User: Here are the sequences.
Target, ribonuclease P protein component 4 from Methanomassiliicoccales: MAKRRVTKKAASRIAEERMSALAEMSKTAARNGMDERAVRYVFIARMISQKTRTPMPEGFRFCKKCNTPFIPGRNCRVRLSGGRIVTTCERCNSVKRMPYSVER
Starting design, a 91-residue minibinder: QIKFKIVRFKVRNLNKDDDTYVEEIPIPEKITDENSFDYLIYSALSVARVLLKKPNGDVKDVDIIFKSPDEFSIKFIKEDGSIDEYEVEFD

The predicted pose of the binder on its target:
């Protein structure tokens, strides 16, 4: 019953690569109107994130209520108001407010 | 050592007839993936900042609406209630 342990860094990197691929696949599916598929890819990425305790890909924005990957002008409305970016998911109508940042 | 690329935007001022021109804006290379949410938002904010430098009166609020992944509108809502509106697309 011997098994080789993968280092924390190697396991995290494998998870990051898989989740990044799923994030890209989800955005492609959403742009092509395959909304259910896009949501499924985000869901799978979140399951990997939870299991491996690896954060979701940096810069990947999605609706935490319905797993829609955000594509401004297709599946969400974006508005700048009071120094915050307000994003409304058009699939489930949830609203996310983010602070305005120039450094990104 | 931040590297930039110049991204071109076709800008139309909806308050004037035939007022369409190109803005060239430096965007950090690390955020130039046109499929990324951050790239689209950063681009729109960068254009808005350039347009805000024009003498437009006191701006109370900015409303940016994406019409498609390649096209967005910017509305400058003035303190007096008037609106300056621009349509912008990636060139």
């Amino acid at each position: 019953m011997a098994k080789r342990r993968v280092t924390k860094k190697a396991a995290s990197r494998i998870a990051e690569e898989r989740m990044s691929a799923l994030a890209e696949m989800s955005k492609t599916a959403a742009r092509n109107g395959m909304d259910e598929r896009a949501v499924r890819y985000v869901f799978i990425a979140r399951m990997i994130s939870q299991k491996t305790r690896t954060p979701m890909p940096e810069g990947f924005r999605f609706c935490k209520k319905c797993n829609t990957p955000f594509i401004p002008g297709r599946n969400c409305r974006v508005r700048l108001s009071g120094g915050r970016i307000v994003t409304t998911c058009e699939r489930c109508n949830s609203v996310k407010r983010m602070p305005y940042s120039v450094e990104r | 050592q931040i590297k930039f690329k110049i991204v071109r935007f076709k800008v139309r001022n909806l308050n004037k007839d035939d007022d369409t021109y190109v803005e060239e804006i430096p965007i950090p290379e690390k955020i130039t993936d046109e499929n990324s949410f951050d790239y689209l938002i950063y681009s729109a904010l960068s254009v808005a900042r350039v347009l805000l430098k024009k003498p437009n009166g006191d701006v109370k609020d900015v409303d940016i609406i994406f019409k498609s992944p390649d096209e967005f509108s910017i509305k400058f809502i003035k303190e007096d209630g008037s609106i300056d509106e621009y349509e912008v697309e990636f060139d």
Where is the site?

Expert: It spans the target's helical Glu24, Lys27 and Arg31, loop residues including Arg61, Phe70 to Arg74 and Tyr100, and strand residues Val78 to Ser81, Ile85 and Thr87. All structures and outcomes here are computed, with no experimental check.

User: Mutations are always in the binder, and the best design so far is the parent sequence. Would swapping it for the Phe37→Tyr variant improve our hit?

Expert: Yes, a predicted improvement, and it becomes the parent sequence. In the binder's first helix, the ring still rests against target Arg61, Phe70 and Pro72. It leaves target Val78 and Met98, but its new hydroxyl hydrogen-bonds to target Thr87, probably anchoring it.

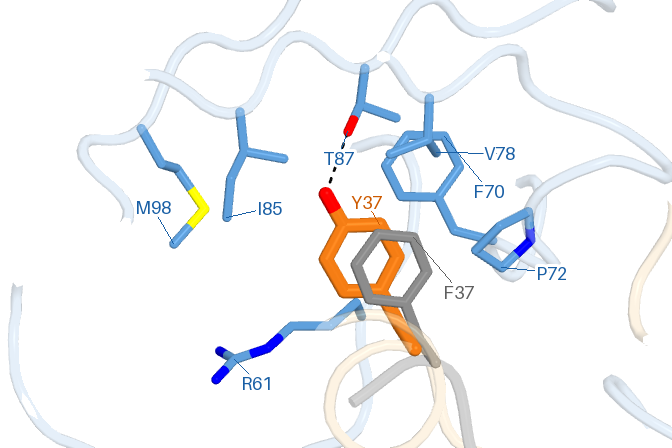
Phe37→Tyr near target Arg61, Phe70, Pro72 and Thr87, with the old side chain gray, the new orange and target residues blue. In every panel, a dashed line is a polar contact in that particular model; the text counts only contacts that most of the models share.

User: Tell me whether Phe4→Tyr, Glu34→Pro and Asp61→Glu together gain or lose affinity.

Expert: They gain predicted affinity, and all are carried forward. Loop residue Pro34 adds a backbone hydrogen bond to target Arg31, perhaps by stiffening the loop. On the third strand, Glu61 keeps the hydrogen bond to target Ser81 but drops the one to Gly82's backbone. Position 4 stays off the interface. The credit can't be divided.

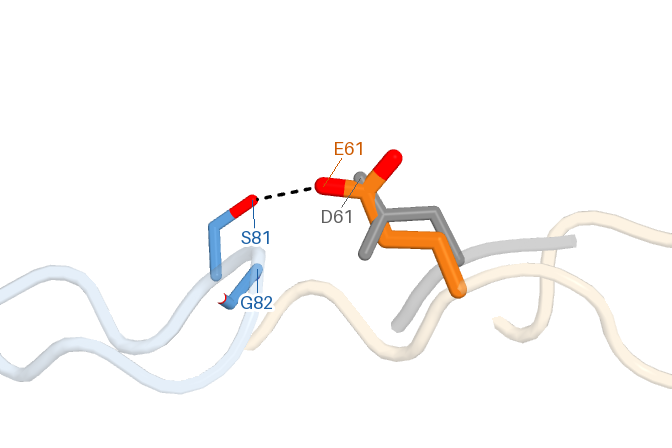
Asp61→Glu with target Ser81 and Gly82.

User: Does binding survive Asp33→Glu and Asn35→Gln intact?

Expert: Yes, intact in the predictions, and the parent sequence stays. Both sit in a loop. Glu33 adds a salt bridge to target Arg31 while remaining near the like-charged Glu24. Gln35 touches target Arg31 and Ile71 but lacks asparagine's hydrogen bond to Arg31. Gains and losses may cancel.

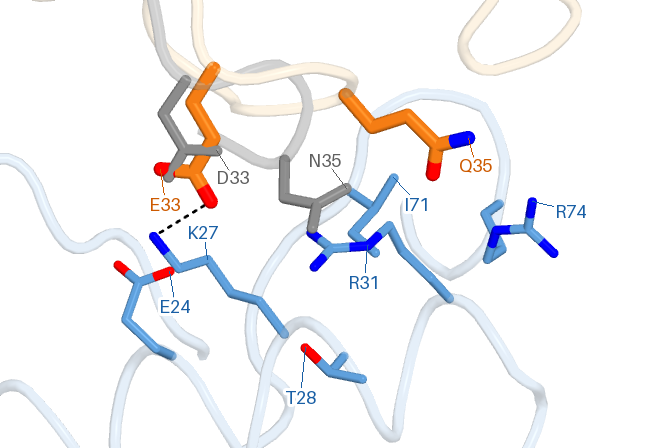
Asn35→Gln and Asp33→Glu with target Glu24, Lys27, Arg31 and Ile71.

User: Does the Phe66→Ser variant show enhanced affinity over the parent sequence?

Expert: No, predicted affinity is greatly diminished. Phe66, on the third strand, covers target Pro72 and Val78 and pairs backbone to backbone with Val78. Serine keeps only the Pro72 contact, probably leaving a hydrophobic patch unfilled.

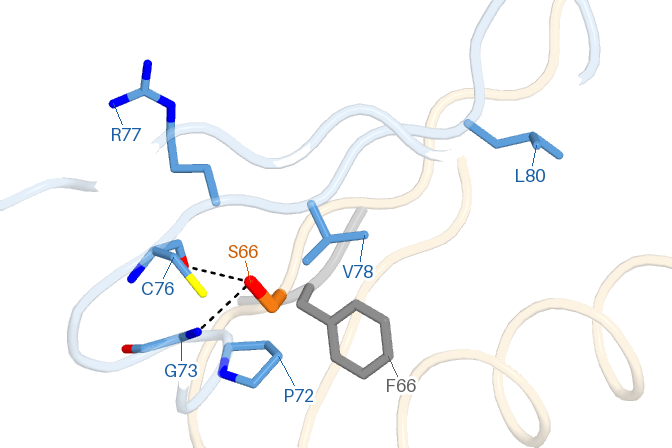
Phe66→Ser with target Pro72, Val78 and Leu80.

User: Is combining Asp38→Trp, Asp63→Glu and Phe66→Tyr harmful or helpful?

Expert: Harmful, the predictions suggest. Helical Trp38 spreads over target Gly59, Arg61, Ile85 and Met98 but gives up the salt bridge to Arg61. Glu63 loses the strand's salt bridge to target Arg79, and Tyr66 loses the backbone pairing with target Val78. Extra surface apparently doesn't repay those polar bonds.

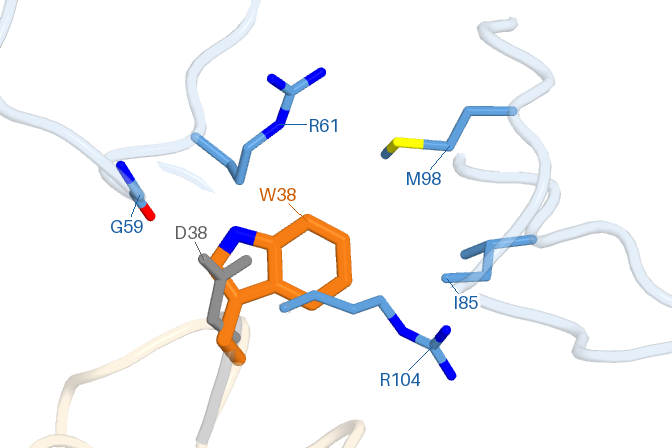
Asp38→Trp with target Gly59, Arg61, Ile85 and Met98.

User: Would Ile64→Val with Lys67→Tyr leave the binder binding any differently?

Expert: Yes, far more weakly, as modelled. Val64 still touches target Leu80 but loses its backbone hydrogen bond to it, and binder Ile41 shifts from Leu80 to Val78. Position 67 only grazes target Gly73 either way. Disturbed strand pairing is plausible, though either mutation could be responsible.

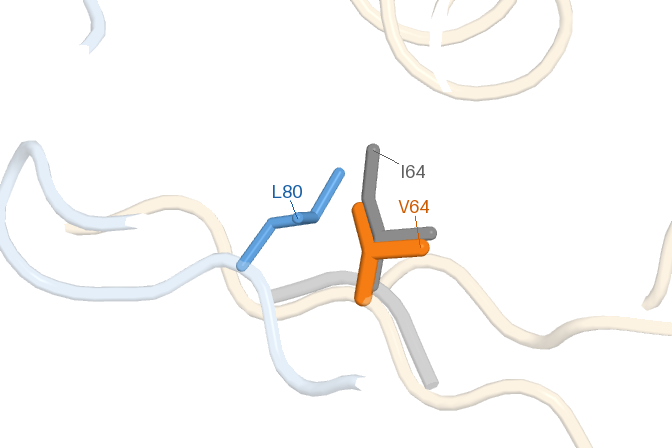
Ile64→Val with target Leu80.

User: Would swapping the parent sequence for the Arg49→Gln, Ile64→Val and Pro69→Val variant improve our hit?

Expert: No, a predicted setback. Helical Gln49 abandons arginine's packing and hydrogen bond with target Arg104, and Val64 again loses the backbone bond to target Leu80. Loop residue Pro69 nestles against target Arg31, Ile71 and Arg74, whereas valine only skims that region. Any of these could contribute.

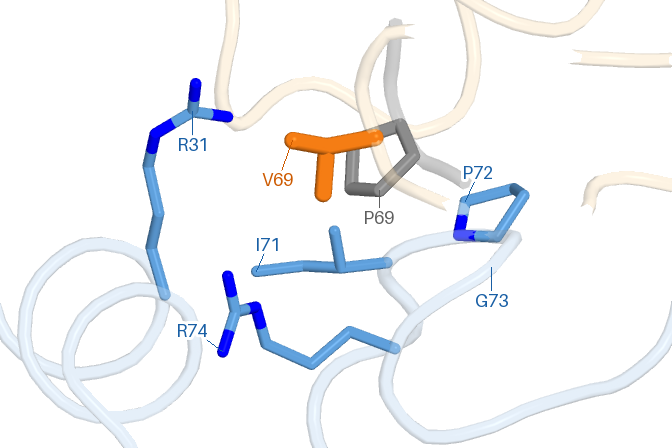
Pro69→Val with target Arg31, Ile71 and Arg74.

User: Tell me whether the Leu45→Phe variant gains or loses affinity.

Expert: Neither; predicted affinity is about unchanged, so leucine stays. From the first helix, both side chains reach target Leu80 and Tyr100, and phenylalanine also meets Ile85. This patch seems to accept a larger hydrophobic group without rewarding it.

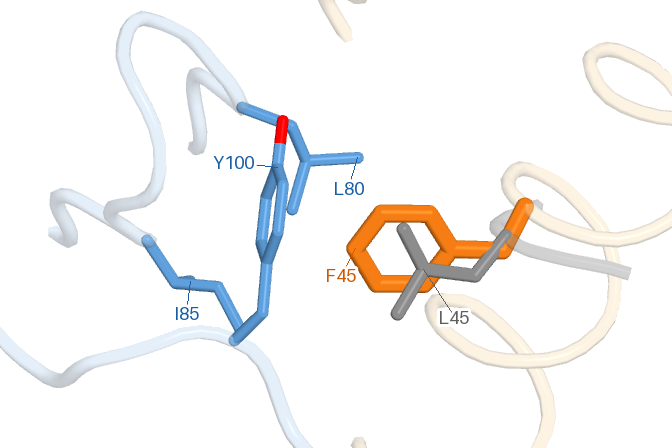
Leu45→Phe with target Leu80, Ile85 and Tyr100.

User: Does binding survive Asn35→Lys, Tyr37→Leu and Val62→Thr intact?

Expert: No, predicted binding weakens sharply. Lys35 loses contact with target Lys27 and Arg31, possibly repelled by them. Leu37 touches target Arg61 and Val78 but loses Phe70, Pro72 and the Thr87 hydrogen bond. Strand position 62 stays marginal, so the other mutations are likelier causes.

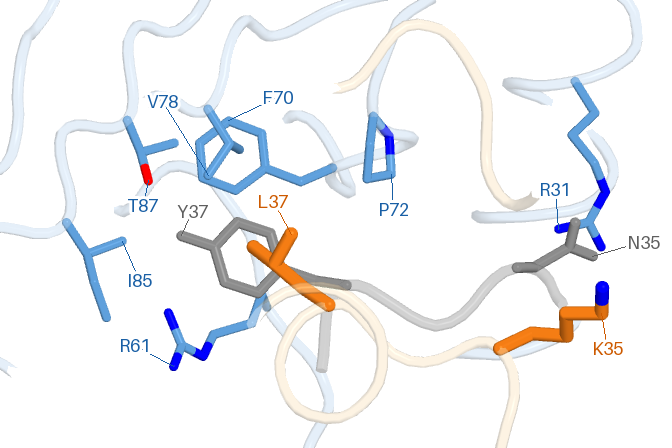
Tyr37→Leu and Asn35→Lys with target Arg31, Arg61, Phe70, Pro72 and Thr87.

User: Does Pro69→Val alone show enhanced affinity?

Expert: No, computed affinity is diminished. The snug fit against target Arg31, Ile71 and Arg74 loosens, and neighbouring binder Asp70 loses its salt bridge to Arg31. Proline's rigid ring may hold this loop in position.

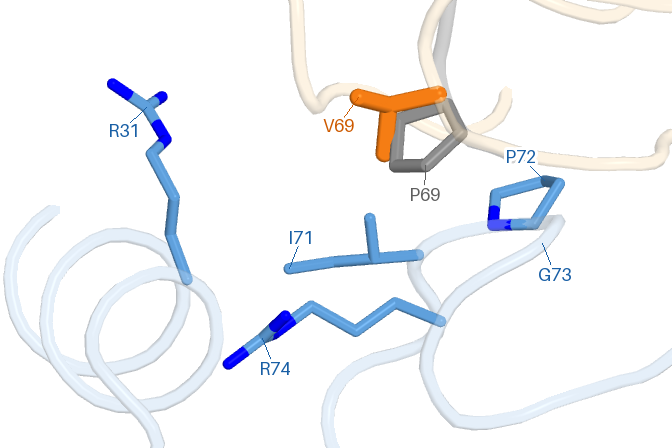
Pro69→Val with target Arg31, Ile71, Pro72 and Arg74.

User: Is Leu40→Val with Leu45→Gln harmful or helpful?

Expert: Very harmful, by prediction. In the first helix, Val40 still meets target Pro72, while Gln45 keeps Tyr100 but loses Leu80. Binder Pro34 and Asn35 also lose their hydrogen bonds to target Arg31. A polar amide probably suits the hydrophobic patch poorly, though valine's low helix propensity could also matter.

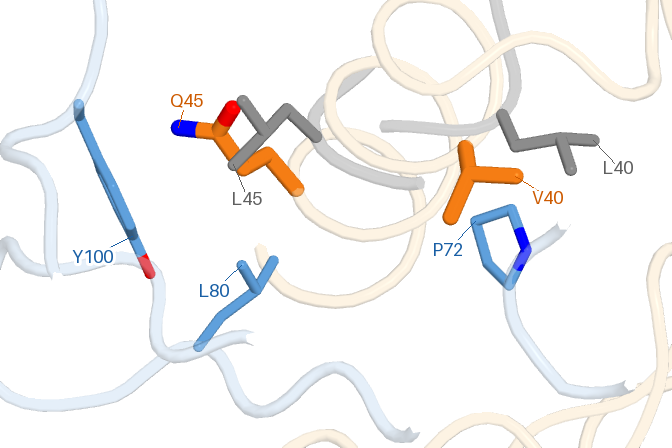
Leu45→Gln and Leu40→Val with target Pro72, Leu80 and Tyr100.

User: Would Tyr37→Phe leave the binder binding any differently?

Expert: Yes, more weakly in the predictions. The ring keeps target Arg61, Phe70 and Pro72 and regains Met98, but the Thr87 hydrogen bond disappears. So do the bonds from binder Glu61 and Ile64 to target Ser81 and Leu80. This reversal of the first step supports a role for the hydroxyl.

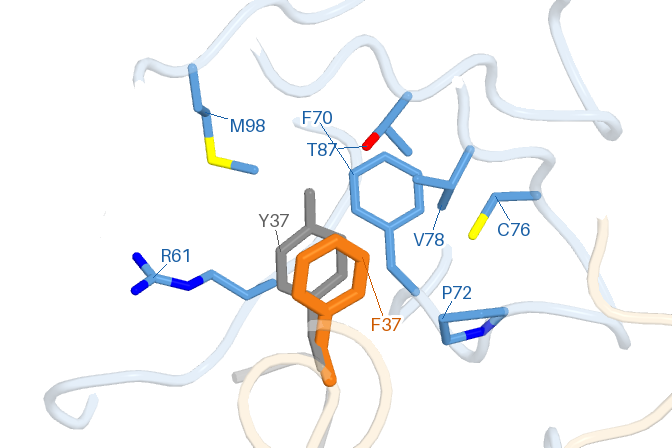
Tyr37→Phe with target Arg61, Phe70, Pro72, Thr87 and Met98.

User: Would swapping in Leu45→Lys and Phe66→Leu improve our hit?

Expert: No, a large predicted setback. Both positions keep their target partners, so their own contacts don't explain it, although binder Pro34 and Pro69 lose hold of target Arg31. A charge beside target Leu80, or a smaller side chain over Val78, may be costly.

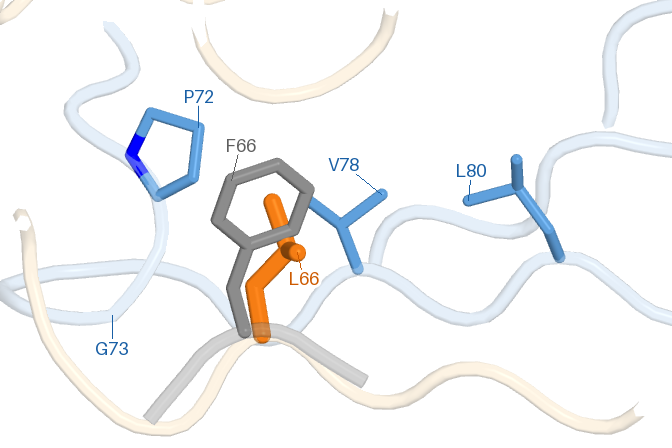
Phe66→Leu with target Pro72, Val78 and Leu80.

User: Tell me whether Arg49→Glu, Leu52→Gln and Pro69→Leu together gain or lose affinity.

Expert: They lose a great deal of predicted affinity. Glu49 forms a salt bridge with target Arg104, but Leu69 keeps only target Ile71, and binder Asp70 again loses its bridge to target Arg31. Helical position 52 has no lasting target contact, so any effect there is probably indirect.

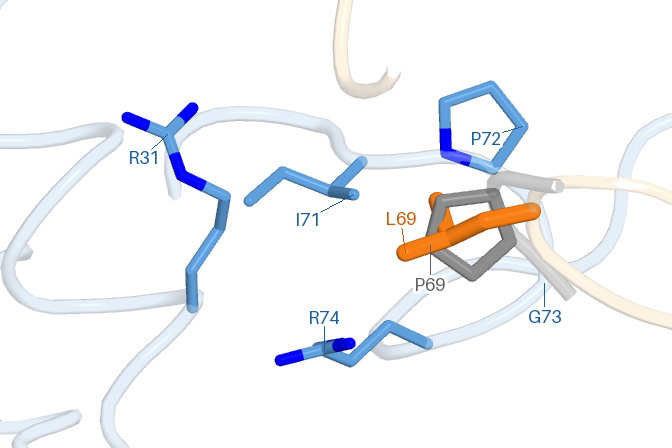
Pro69→Leu with target Arg31, Ile71 and Arg74.

User: Does binding survive Ile31→Leu and Ser46→Lys intact?

Expert: Yes, and it is predicted to improve, making this the parent sequence. Neither loop position 31 nor helical position 46 steadily touches the target, before or after, so contacts don't explain the gain. Lysine favors helices more than serine does, which might steady the binder.

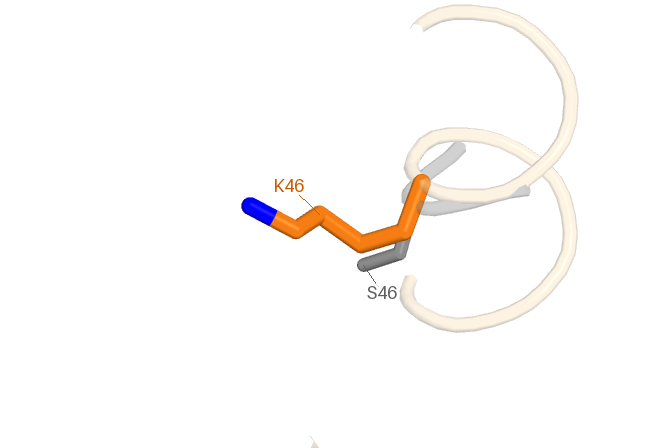
Ser46→Lys, with no target residue near enough to draw.

User: Does the Asn35→Arg, Ile64→Val and Glu85→Thr variant show enhanced affinity?

Expert: No, modelled affinity is diminished. Arg35 lies against target Lys27 and Arg31 without asparagine's hydrogen bond, and Val64 once more loses its backbone bond to target Leu80. Binder position 85, on the fifth strand, stays off the interface. Either lost bond could matter.

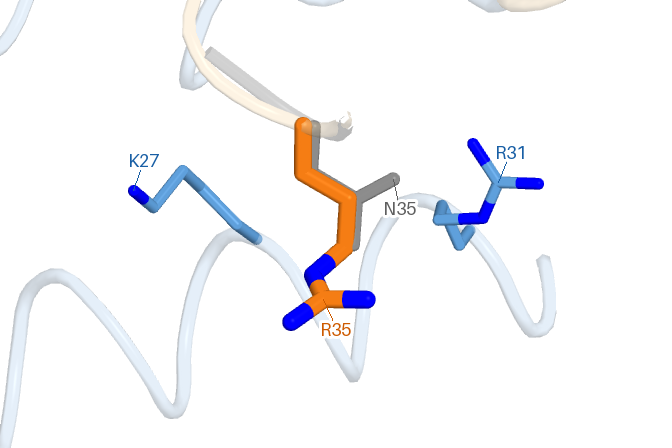
Asn35→Arg with target Lys27 and Arg31.

User: Is Asn35→Arg with Ile41→Val harmful or helpful?

Expert: Harmful, according to the predictions. Here Arg35 gains a salt bridge to target Glu24 and hydrogen bonds to Thr28 and Glu24's backbone, but it sits near the positive Lys27 and loses the bond to Arg31. Helical Val41 only brushes target Leu80, which isoleucine presses against. Repulsion, looser packing or both may outweigh the new bonds.

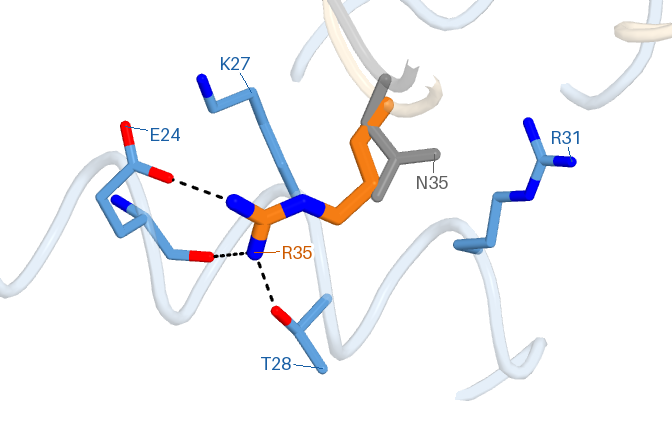
Asn35→Arg with target Glu24, Lys27, Thr28 and Arg31.

User: Which design is best overall?

Expert: The one carrying Phe4→Tyr, Ile31→Leu, Glu34→Pro, Phe37→Tyr, Ser46→Lys and Asp61→Glu. It is predicted to bind far better than the start, with a confidently modelled interface.
Final sequence: QIKYKIVRFKVRNLNKDDDTYVEEIPIPEKLTDPNSYDYLIYSALKVARVLLKKPNGDVKEVDIIFKSPDEFSIKFIKEDGSIDEYEVEFD

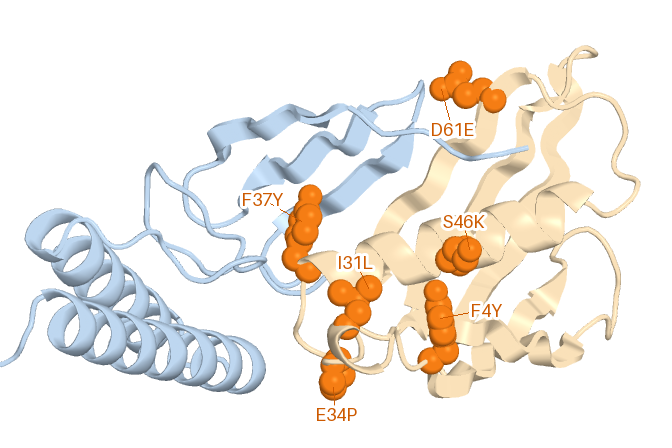
The final complex, target pale blue and binder pale orange, with side chains that differ from the start as orange spheres.

User: What does this target want from a binder?

Expert: The predictions favor a hydrophobic center with strand pairing along its edge. Binder Phe66 and Ile64 bond to the backbones of target Val78 and Leu80, while Leu40 covers target Pro72, Ile41 meets Leu80, and leucine or phenylalanine at 45 spans Leu80 and Tyr100. Single mutations give the clearest support to tyrosine at 37, whose hydroxyl reaches target Thr87, a large hydrophobic side chain at 66, and proline at 69.

Around that center, the favored design pairs binder Asp33, Asp38 and Asp63 with target Lys27, Arg61 and Arg79, and hydrogen-bonds binder Asn35 and Glu61 to target Arg31 and Ser81.

The predictions disfavor serine at 66, valine at 69 and losing the hydroxyl at 37. Less certainly, since these come only in combinations, they argue against shortening Ile41 or Ile64, polar or charged residues at 45, positive charge at 35, and trading salt bridges for bulk.